Side-chain preferences of a minibinder against a PadR family regulator

The target, a PadR family transcriptional regulator from Dactylosporangium, has the sequence: MHSTLLHVDTTQLLKGVLDLAVLAVLRDEDGYGYDILRRLRSAGLDEVGDASVYGTLRRLFQAGMLTTYVVPSESGPHRKYYALNAAGRTQLGASGKVWRGFATTMDQLIGETS

The starting design, a minibinder of 93 residues, has the sequence: SEEEIEEEAKRLMKRLQNQAAAEKAAAEAGIDLDSDDEYSLSKEERRRLFSEFISFVKAHPKYLHLYEAYKKLLKELGLTGLLKLLEEVWEEQ

Backbone model:
């Protein structure tokens, strides 16, 4: 019999909210895939991987939430940037509101940690 | 709100100008930007970019001059395929 504790980290929690996190990062500034990954990790989502970010970007684009464009580079490769469009900004607002209600409920169910 | 609309116009134009510059550079180098990868736009992605710009201009007619300026830019750069696509999206909406 191995450990009775499940491995816990933010990875399990992220499975339900990565779309929202990517929308939130793009609200602040347009970004290319690696840049978005770095911003997510800098915000504390250290377990986020490349494939998850690119899969999320593709899903959000197909849902009509994003536009893309290429920025020429003086010395490196051109990069594809992602941006929220109007639908993406609306989605962020709506999903953010739902998240805040959900987070409040979960905090109350779990109890205070202080 | 009027300040937010003006900022949106600036963001959209910067994106369009960046894309036109990239398309021009690729055309001069003989590079195909029509792949779905991290460094180029597919036709669908180009259409999305134009659709968002056109929707903005049609919703805010004071910015119609931006649509005309962008068409002129594409003509000056010789990007006739993109110009056709832009006009195609304009007529669809």
């Amino acid at each position: 019999m191995h450990s009775t504790l499940l491995h816990v980290d933010t990875t399990q929690l992220l499975k339900g909210v990565l779309d929202l996190a990517v929308l939130a990062v793009l609200r602040d500034e347009d970004g290319y895939g690696y840049d978005i990954l770095r911003r997510l990790r800098s915000a504390g989502l250290d377990e986020v991987g490349d494939a998850s970010v690119y899969g999320t970007l593709r899903r959000l684009f197909q849902a009509g939430m994003l536009t893309t464009y290429v920025v020429p580079s003086e010395s490196g490769p051109h990069r594809k940037y992602y941006a929220l469009n109007a639908a993406g900004r609306t989605q962020l607002g709506a999903s953010g509101k739902v998240w805040r209600g959900f987070a409040t409920t979960m905090d109350q169910l779990i109890g205070e940690t202080s | 709100s009027e300040e937010e609309i003006e900022e949106e116009a600036k963001r959209l134009m910067k994106r369009l100008q960046n894309q036109a510059a990239a398309e021009k550079a690729a055309a001069e180098a003989g590079i195909d930007l029509d792949s779905d990868d991290e460094y180029s736009l597919s036709k669908e992605e180009r259409r999305r970019l134009f659709s968002e710009f056109i929707s903005f201009v049609k919703a805010h007619p004071k910015y119609l001059h931006l649509y005309e300026a962008y068409k002129k830019l594409l003509k000056e750069l010789g990007l006739t395929g993109l110009l056709k696509l832009l006009e195609e999206v304009w007529e669809e909406q």

The site centres on the target's strands, L66 to V71 and the stretch around K80, together with nearby loops and the helical residues Y54, F61 and R89. The binder's first helix lies along target Y69 to P72, a binder loop pairs with the backbone of target K80, and the second helix covers target F61. All structures and binding effects described here are computed, and none is measured. Each step mutates the reference, meaning the best design so far.

The first step is N18L, in the first helix, where asparagine rests against target V71. Under this mutation, predicted affinity moves upward, and the variant becomes the reference. Leucine keeps that contact and reaches target P72, while binder L33 meets target H78. A nonpolar side chain probably suits this valine and proline surface better than an amide does.

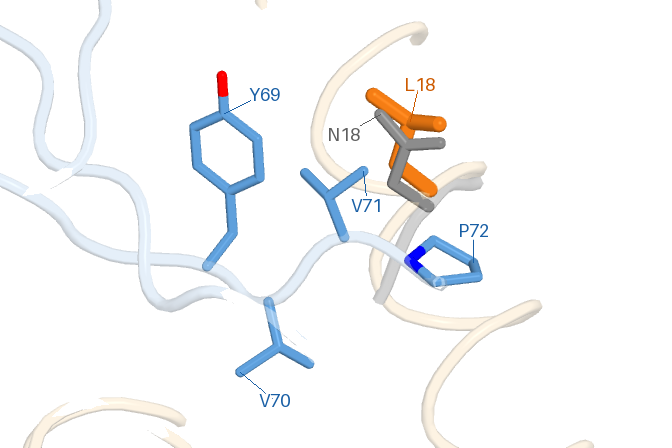
N18L is shown beside target Y69, V70, V71 and P72, with the old side chain gray, the new one orange and target residues blue. Throughout, dashed lines are the polar contacts of just the one model drawn; some don't hold up in repeat predictions, and the text doesn't count them.

Q19M replaces a first-helix glutamine that hydrogen-bonds to the backbone of target V70. After Q19M, the binder is predicted to bind much as before, and the reference stands. Methionine only grazes V70, and binder L18 and A22 lose their contacts with target V71 and V70, respectively, while binder E45 gains packing against target K80. The hydrogen bond appears dispensable, at least with a long, flexible replacement.

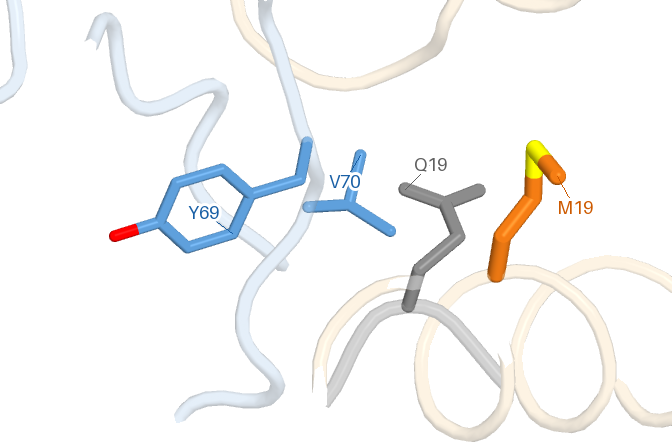
Q19M is shown with target Y69 and V70.

A21L enlarges a first-helix alanine that lightly touches target P72. The binder bearing A21L is predicted to engage the target about as tightly as the reference does, so alanine stays. Leucine also just brushes P72, suggesting that the added bulk finds little surface to cover.

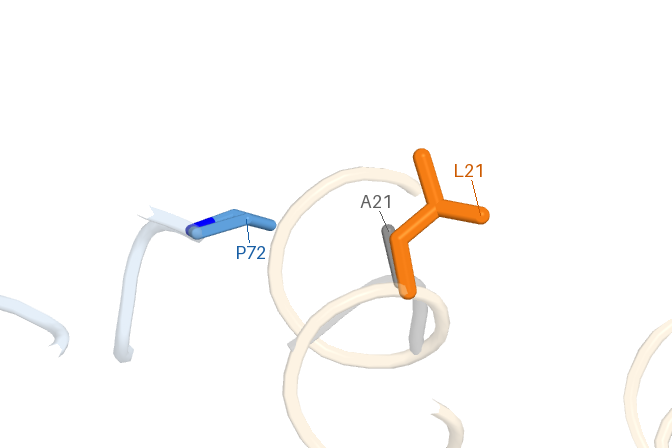
A21L is shown next to target P72.

D36H/L49I changes a loop aspartate in marginal contact with target R58 and K80, and a second-helix leucine at the fringe of target T67, T68 and Y69. If the binder undergoes both mutations, its complex is expected to form about as readily, and neither is kept. Histidine finds no lasting partner, and isoleucine remains as peripheral as leucine. Both positions may contribute little here, although opposing effects could cancel.

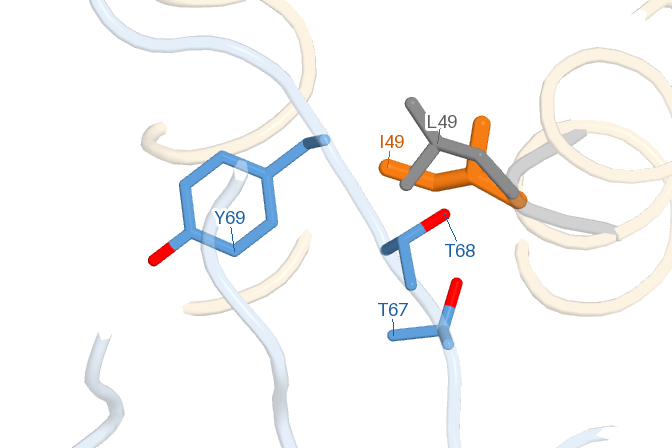
L49I is shown with target T67, T68 and Y69.

Y39F/L41N alters the binder loop, where tyrosine lies against target P77 and leucine against target T68, Y69, V70 and K80. Assessed computationally, this binder outperforms the reference and takes its place. F39 contacts target H78 as well as P77, whereas N41 retains only V70. Binder L18 also gains target Y69, and binder D36 forms a salt bridge with target K80. The loop may settle more favorably, but neither mutation can be credited separately.

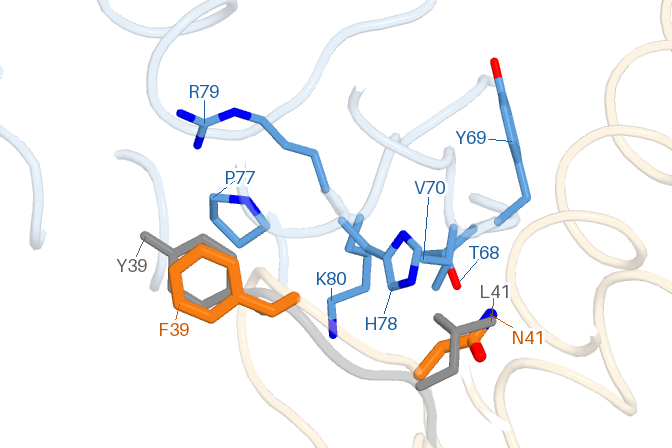
Y39F/L41N is shown among target T68 to V70 and P77 to K80.

The L18I variant is built from this reference, in which leucine sits against target Y69 and V71. Toward the target, it is predicted to be the weaker binder, so leucine is retained. Isoleucine touches the same residues, and binder R15 gains target A83, leaving the decline unexplained by contacts. Branching next to the backbone may fit this helical position less comfortably.

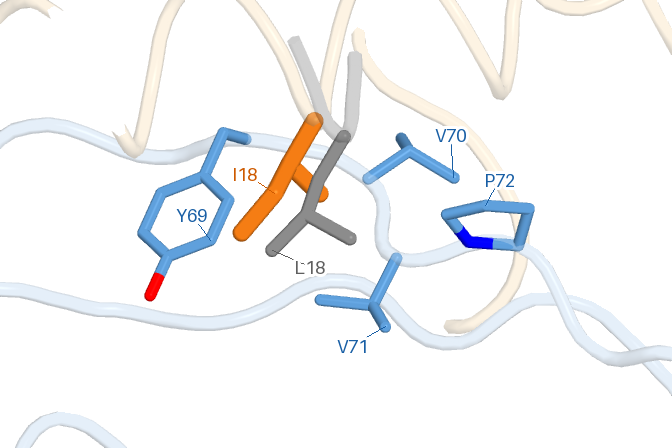
L18I is shown alongside target Y69 to P72.

A22D/E38K puts a charge on a first-helix alanine nestled against target V70 and P72, and reverses the charge of a loop glutamate. That glutamate packs against and hydrogen-bonds to target Y54, forms a salt bridge with target R79, and pairs backbone to backbone with target K80. Under these mutations, computed affinity falls sharply, and the pair is discarded. No reliable bound arrangement emerges. Burying aspartate on a nonpolar patch and bringing lysine near R79 are both plausible causes, which this step cannot separate.

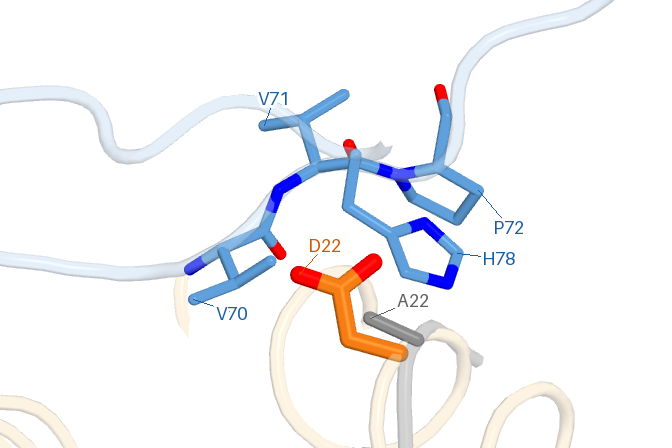
A22D is shown near target V70, V71, P72 and H78, with the variant laid onto the earlier design's pose.

D37N neutralizes a loop residue whose backbone hydrogen-bonds to target K80. After D37N, the binder is expected to bind much as before, and aspartate stays. The bond persists, as befits a main-chain interaction. Elsewhere, binder E38 switches its hydrogen bond from target Y54 to Y82, and binder Q19 gains packing against target V70.

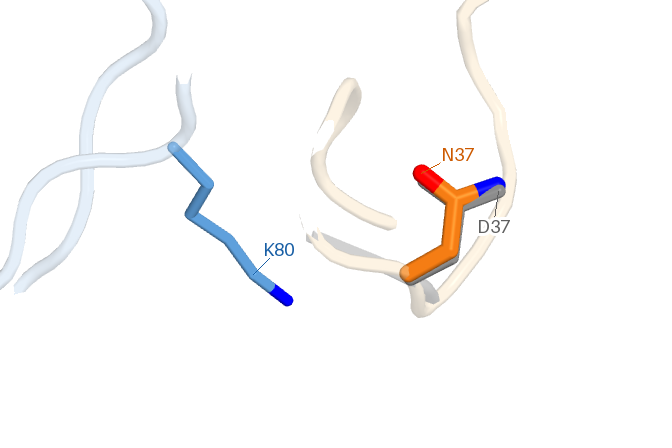
D37N is shown beside target K80.

E45D shortens a second-helix glutamate that lies against target F61 and forms a salt bridge with target K80. The binder bearing E45D is predicted to engage the target far less tightly than the reference does, and is set aside. The salt bridge survives, but binder positions 44 and 45 both lose F61. Binder D36 and D37 also lose their respective links to target R58 and K80, though binder R15 gains target A83. Glutamate's length probably lets it reach K80 while covering F61 and leaving the loop undisturbed.

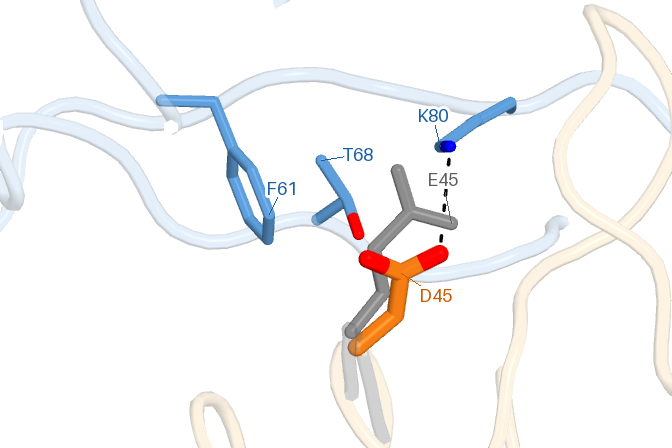
E45D is shown with target F61, T68 and K80.

Q19W/E45L replaces the same glutamate together with the glutamine that contacts target Y69 and the V70 backbone. If the binder undergoes this pair, its complex is expected to form far less readily, so the reference is unchanged. The modelled placement is too uncertain to assign contacts. Tryptophan may crowd the strand, and leucine cannot pair with the charge of target K80, but their separate effects are unknown.

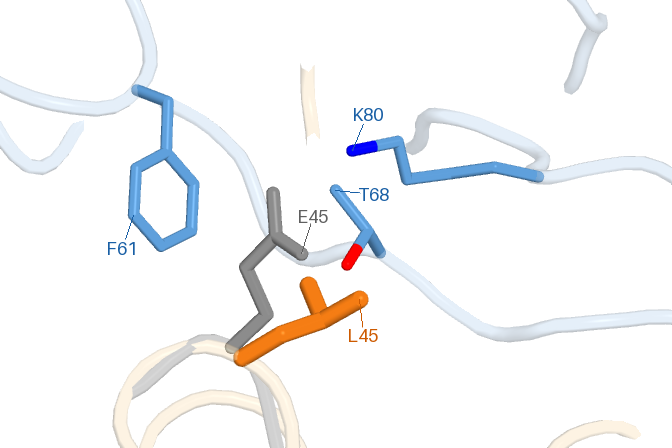
E45L is shown near target F61, T68 and K80, with the variant laid onto the earlier design's pose.

E8V replaces a glutamate early in the first helix that forms a salt bridge with target R89. As modelled, this binder underperforms the reference and is dropped. Valine makes no persistent target contact, and binder E38 trades its hydrogen bond to target Y54 for one to Y82. The missing charge pair is a likely cause, particularly with the positive binder R11 nearby.

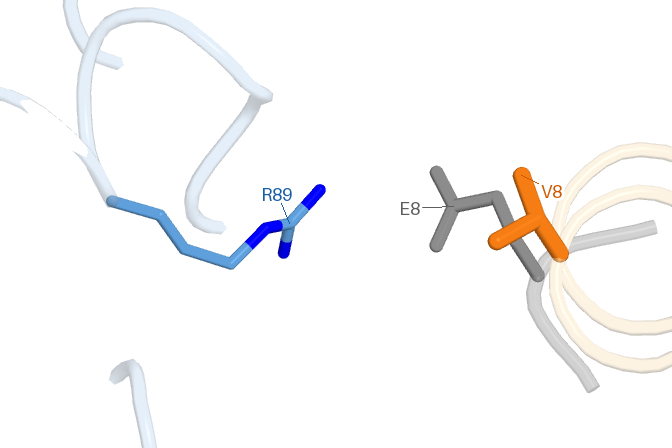
E8V is shown opposite target R89.

The E8N variant, built from the same reference, exchanges that partner of target R89 for a neutral amide. It is the weaker binder in the prediction, and glutamate remains. Asparagine likewise fails to hold the target. Since polar and nonpolar replacements both fall short, negative charge with sufficient reach seems to matter here.

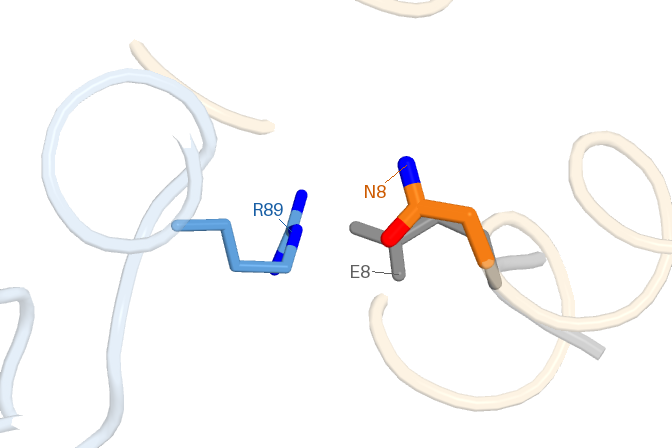
E8N is shown with target R89.

F39I removes the aromatic ring that the binder loop sets against target P77 and H78. Under F39I, predicted affinity moves downward, so phenylalanine is kept. Isoleucine contacts only H78, and binder D36 loses its salt bridge to target R58. A flat ring probably spans the proline and histidine better than a short, branched chain can.

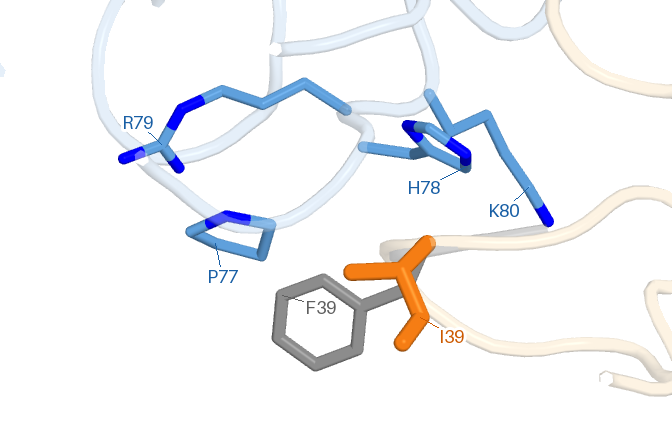
F39I is shown beside target P77 to K80.

E52D shortens a second-helix glutamate that, in the current reference, rests on target N85 without a hydrogen bond. After E52D, the binder is predicted to bind more tightly, and it becomes the new reference. Aspartate both touches and hydrogen-bonds to N85, while binder R15 gains target A83. The shorter chain may position its carboxylate with less flexibility to give up on binding.

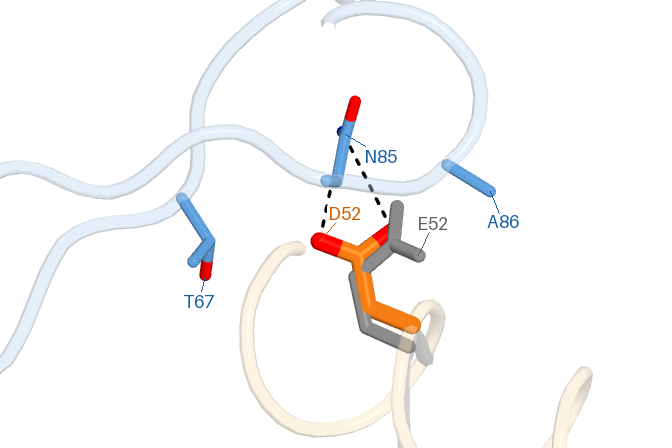
E52D is shown with target T67, N85 and A86.

R48G strips the side chain from a second-helix arginine that hydrogen-bonds to the backbones of target F61 and L66 and lies against F61 and T67. The binder bearing R48G is predicted to engage the target far less tightly than the reference does, and arginine is retained. Glycine scarcely reaches T67, and binder D52 loses its hydrogen bond to target N85. The arginine appears to anchor this helix, which glycine may also destabilize.

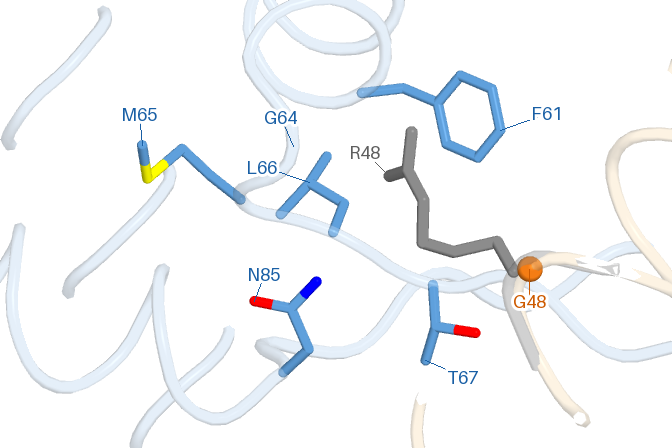
R48G is shown among target F61, G64 to T67 and N85.

Q19V substitutes valine for the glutamine that leans on target Y69 and bonds to the V70 backbone. If the binder undergoes Q19V, its complex is expected to form far less readily, so glutamine stays. Valine keeps Y69 but lacks the hydrogen bond. Binder L18 loses target V71, while binder N41 gains hydrogen bonds to target T68 and the V70 backbone. Methionine is tolerated despite similar losses, so valine's short, branched shape is a likelier cause than the missing bond alone.

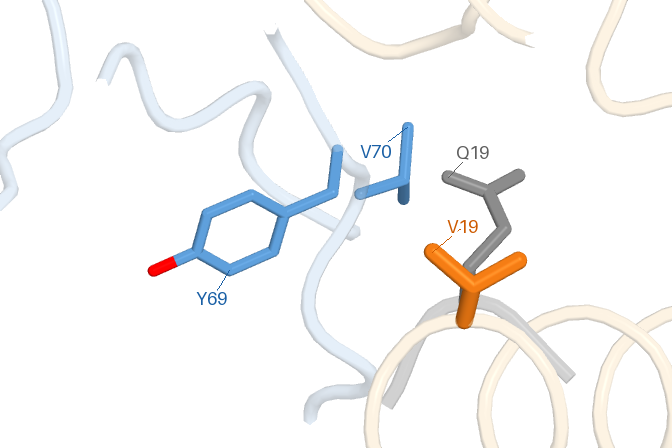
Q19V is shown next to target Y69 and V70.

N41Q lengthens the loop asparagine that contacts target V70. Assessed by prediction, the binder underperforms the reference and is not carried forward. Glutamine leaves V70 and hydrogen-bonds to the side chain and backbone of target T68. Meanwhile, binder R15 loses target A83, and binder Q19 loses target Y69. The new bonds may come at the expense of the first helix's fit.

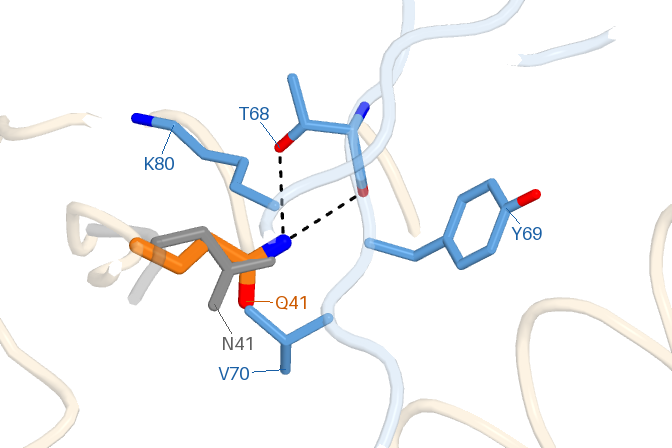
N41Q is shown with target T68, Y69, V70 and K80.

The F39W/L49R variant is built from the reference, whose loop phenylalanine covers target P77 and H78 and whose second-helix leucine skims target T67 to Y69. Toward the target, it is computed to be the weaker binder, and neither mutation is kept. Tryptophan moves to target R58 and F61, while arginine contacts target T68 and bonds to its backbone. Binder D37 and E38 lose their respective hydrogen bonds to target K80 and Y54, and binder L18 loses target V71. The larger ring may displace the loop, although the arginine could also be responsible.

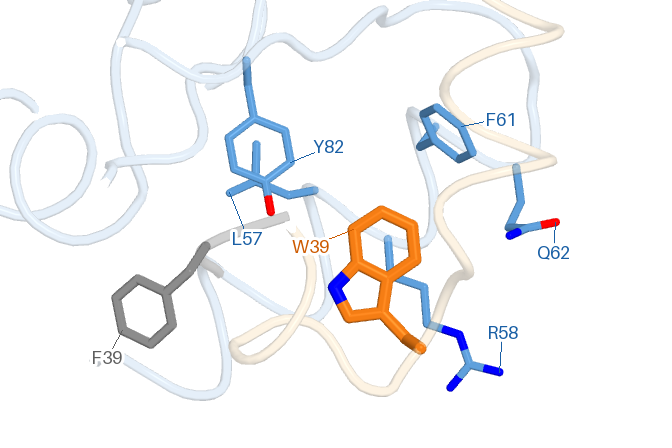
F39W is shown near target L57, R58, F61, Q62 and Y82, with the old binder laid onto the new pose.

The best design overall carries N18L/Y39F/L41N/E52D. It is predicted to bind far better than the starting design, and its interface is modelled with confidence.

Its sequence is: SEEEIEEEAKRLMKRLQLQAAAEKAAAEAGIDLDSDDEFSNSKEERRRLFSDFISFVKAHPKYLHLYEAYKKLLKELGLTGLLKLLEEVWEEQ

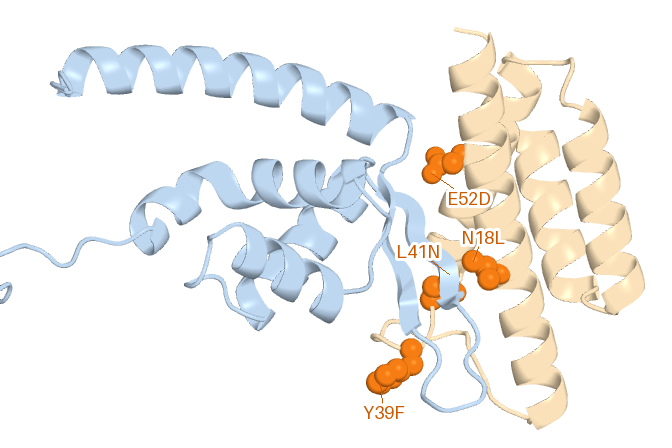
The whole final complex is shown with the target pale blue, the binder pale orange and the side chains that differ from the start as orange spheres.

Along the binder's first helix, the predictions favor leucine at 18 against target Y69 and V71, and a long, flexible glutamine or methionine at 19. Side chains that branch next to the backbone fare poorly at both positions. Alanine at 22 fits against target V70 and P72, though its importance is not tested alone. Glutamate at 8 is preferred to valine or asparagine, even though its salt bridge with target R89 is not evident in the final model.

In the binder loop, the predictions favor phenylalanine at 39 against target P77 and H78, combined with a compact asparagine at 41 beside target V70. The backbones of binder residues 37 and 38 hold target K80, while the E38 side chain meets target Y54. In the second helix, the predictions favor a full-length glutamate at 45 between target F61 and K80, arginine at 48 to bond with the target backbone, and aspartate at 52 for target N85.

The changes tried at binder positions 21, 36 and 37, and isoleucine at 49, offer no predicted gain. The clearest things to avoid are shortening E45, removing the R48 side chain and placing valine at 19, along with the combinations A22D/E38K and Q19W/E45L. At this site, the predictions favor side chains whose length and shape match their partners, and preserving a charge or adding a hydrogen bond is not sufficient on its own.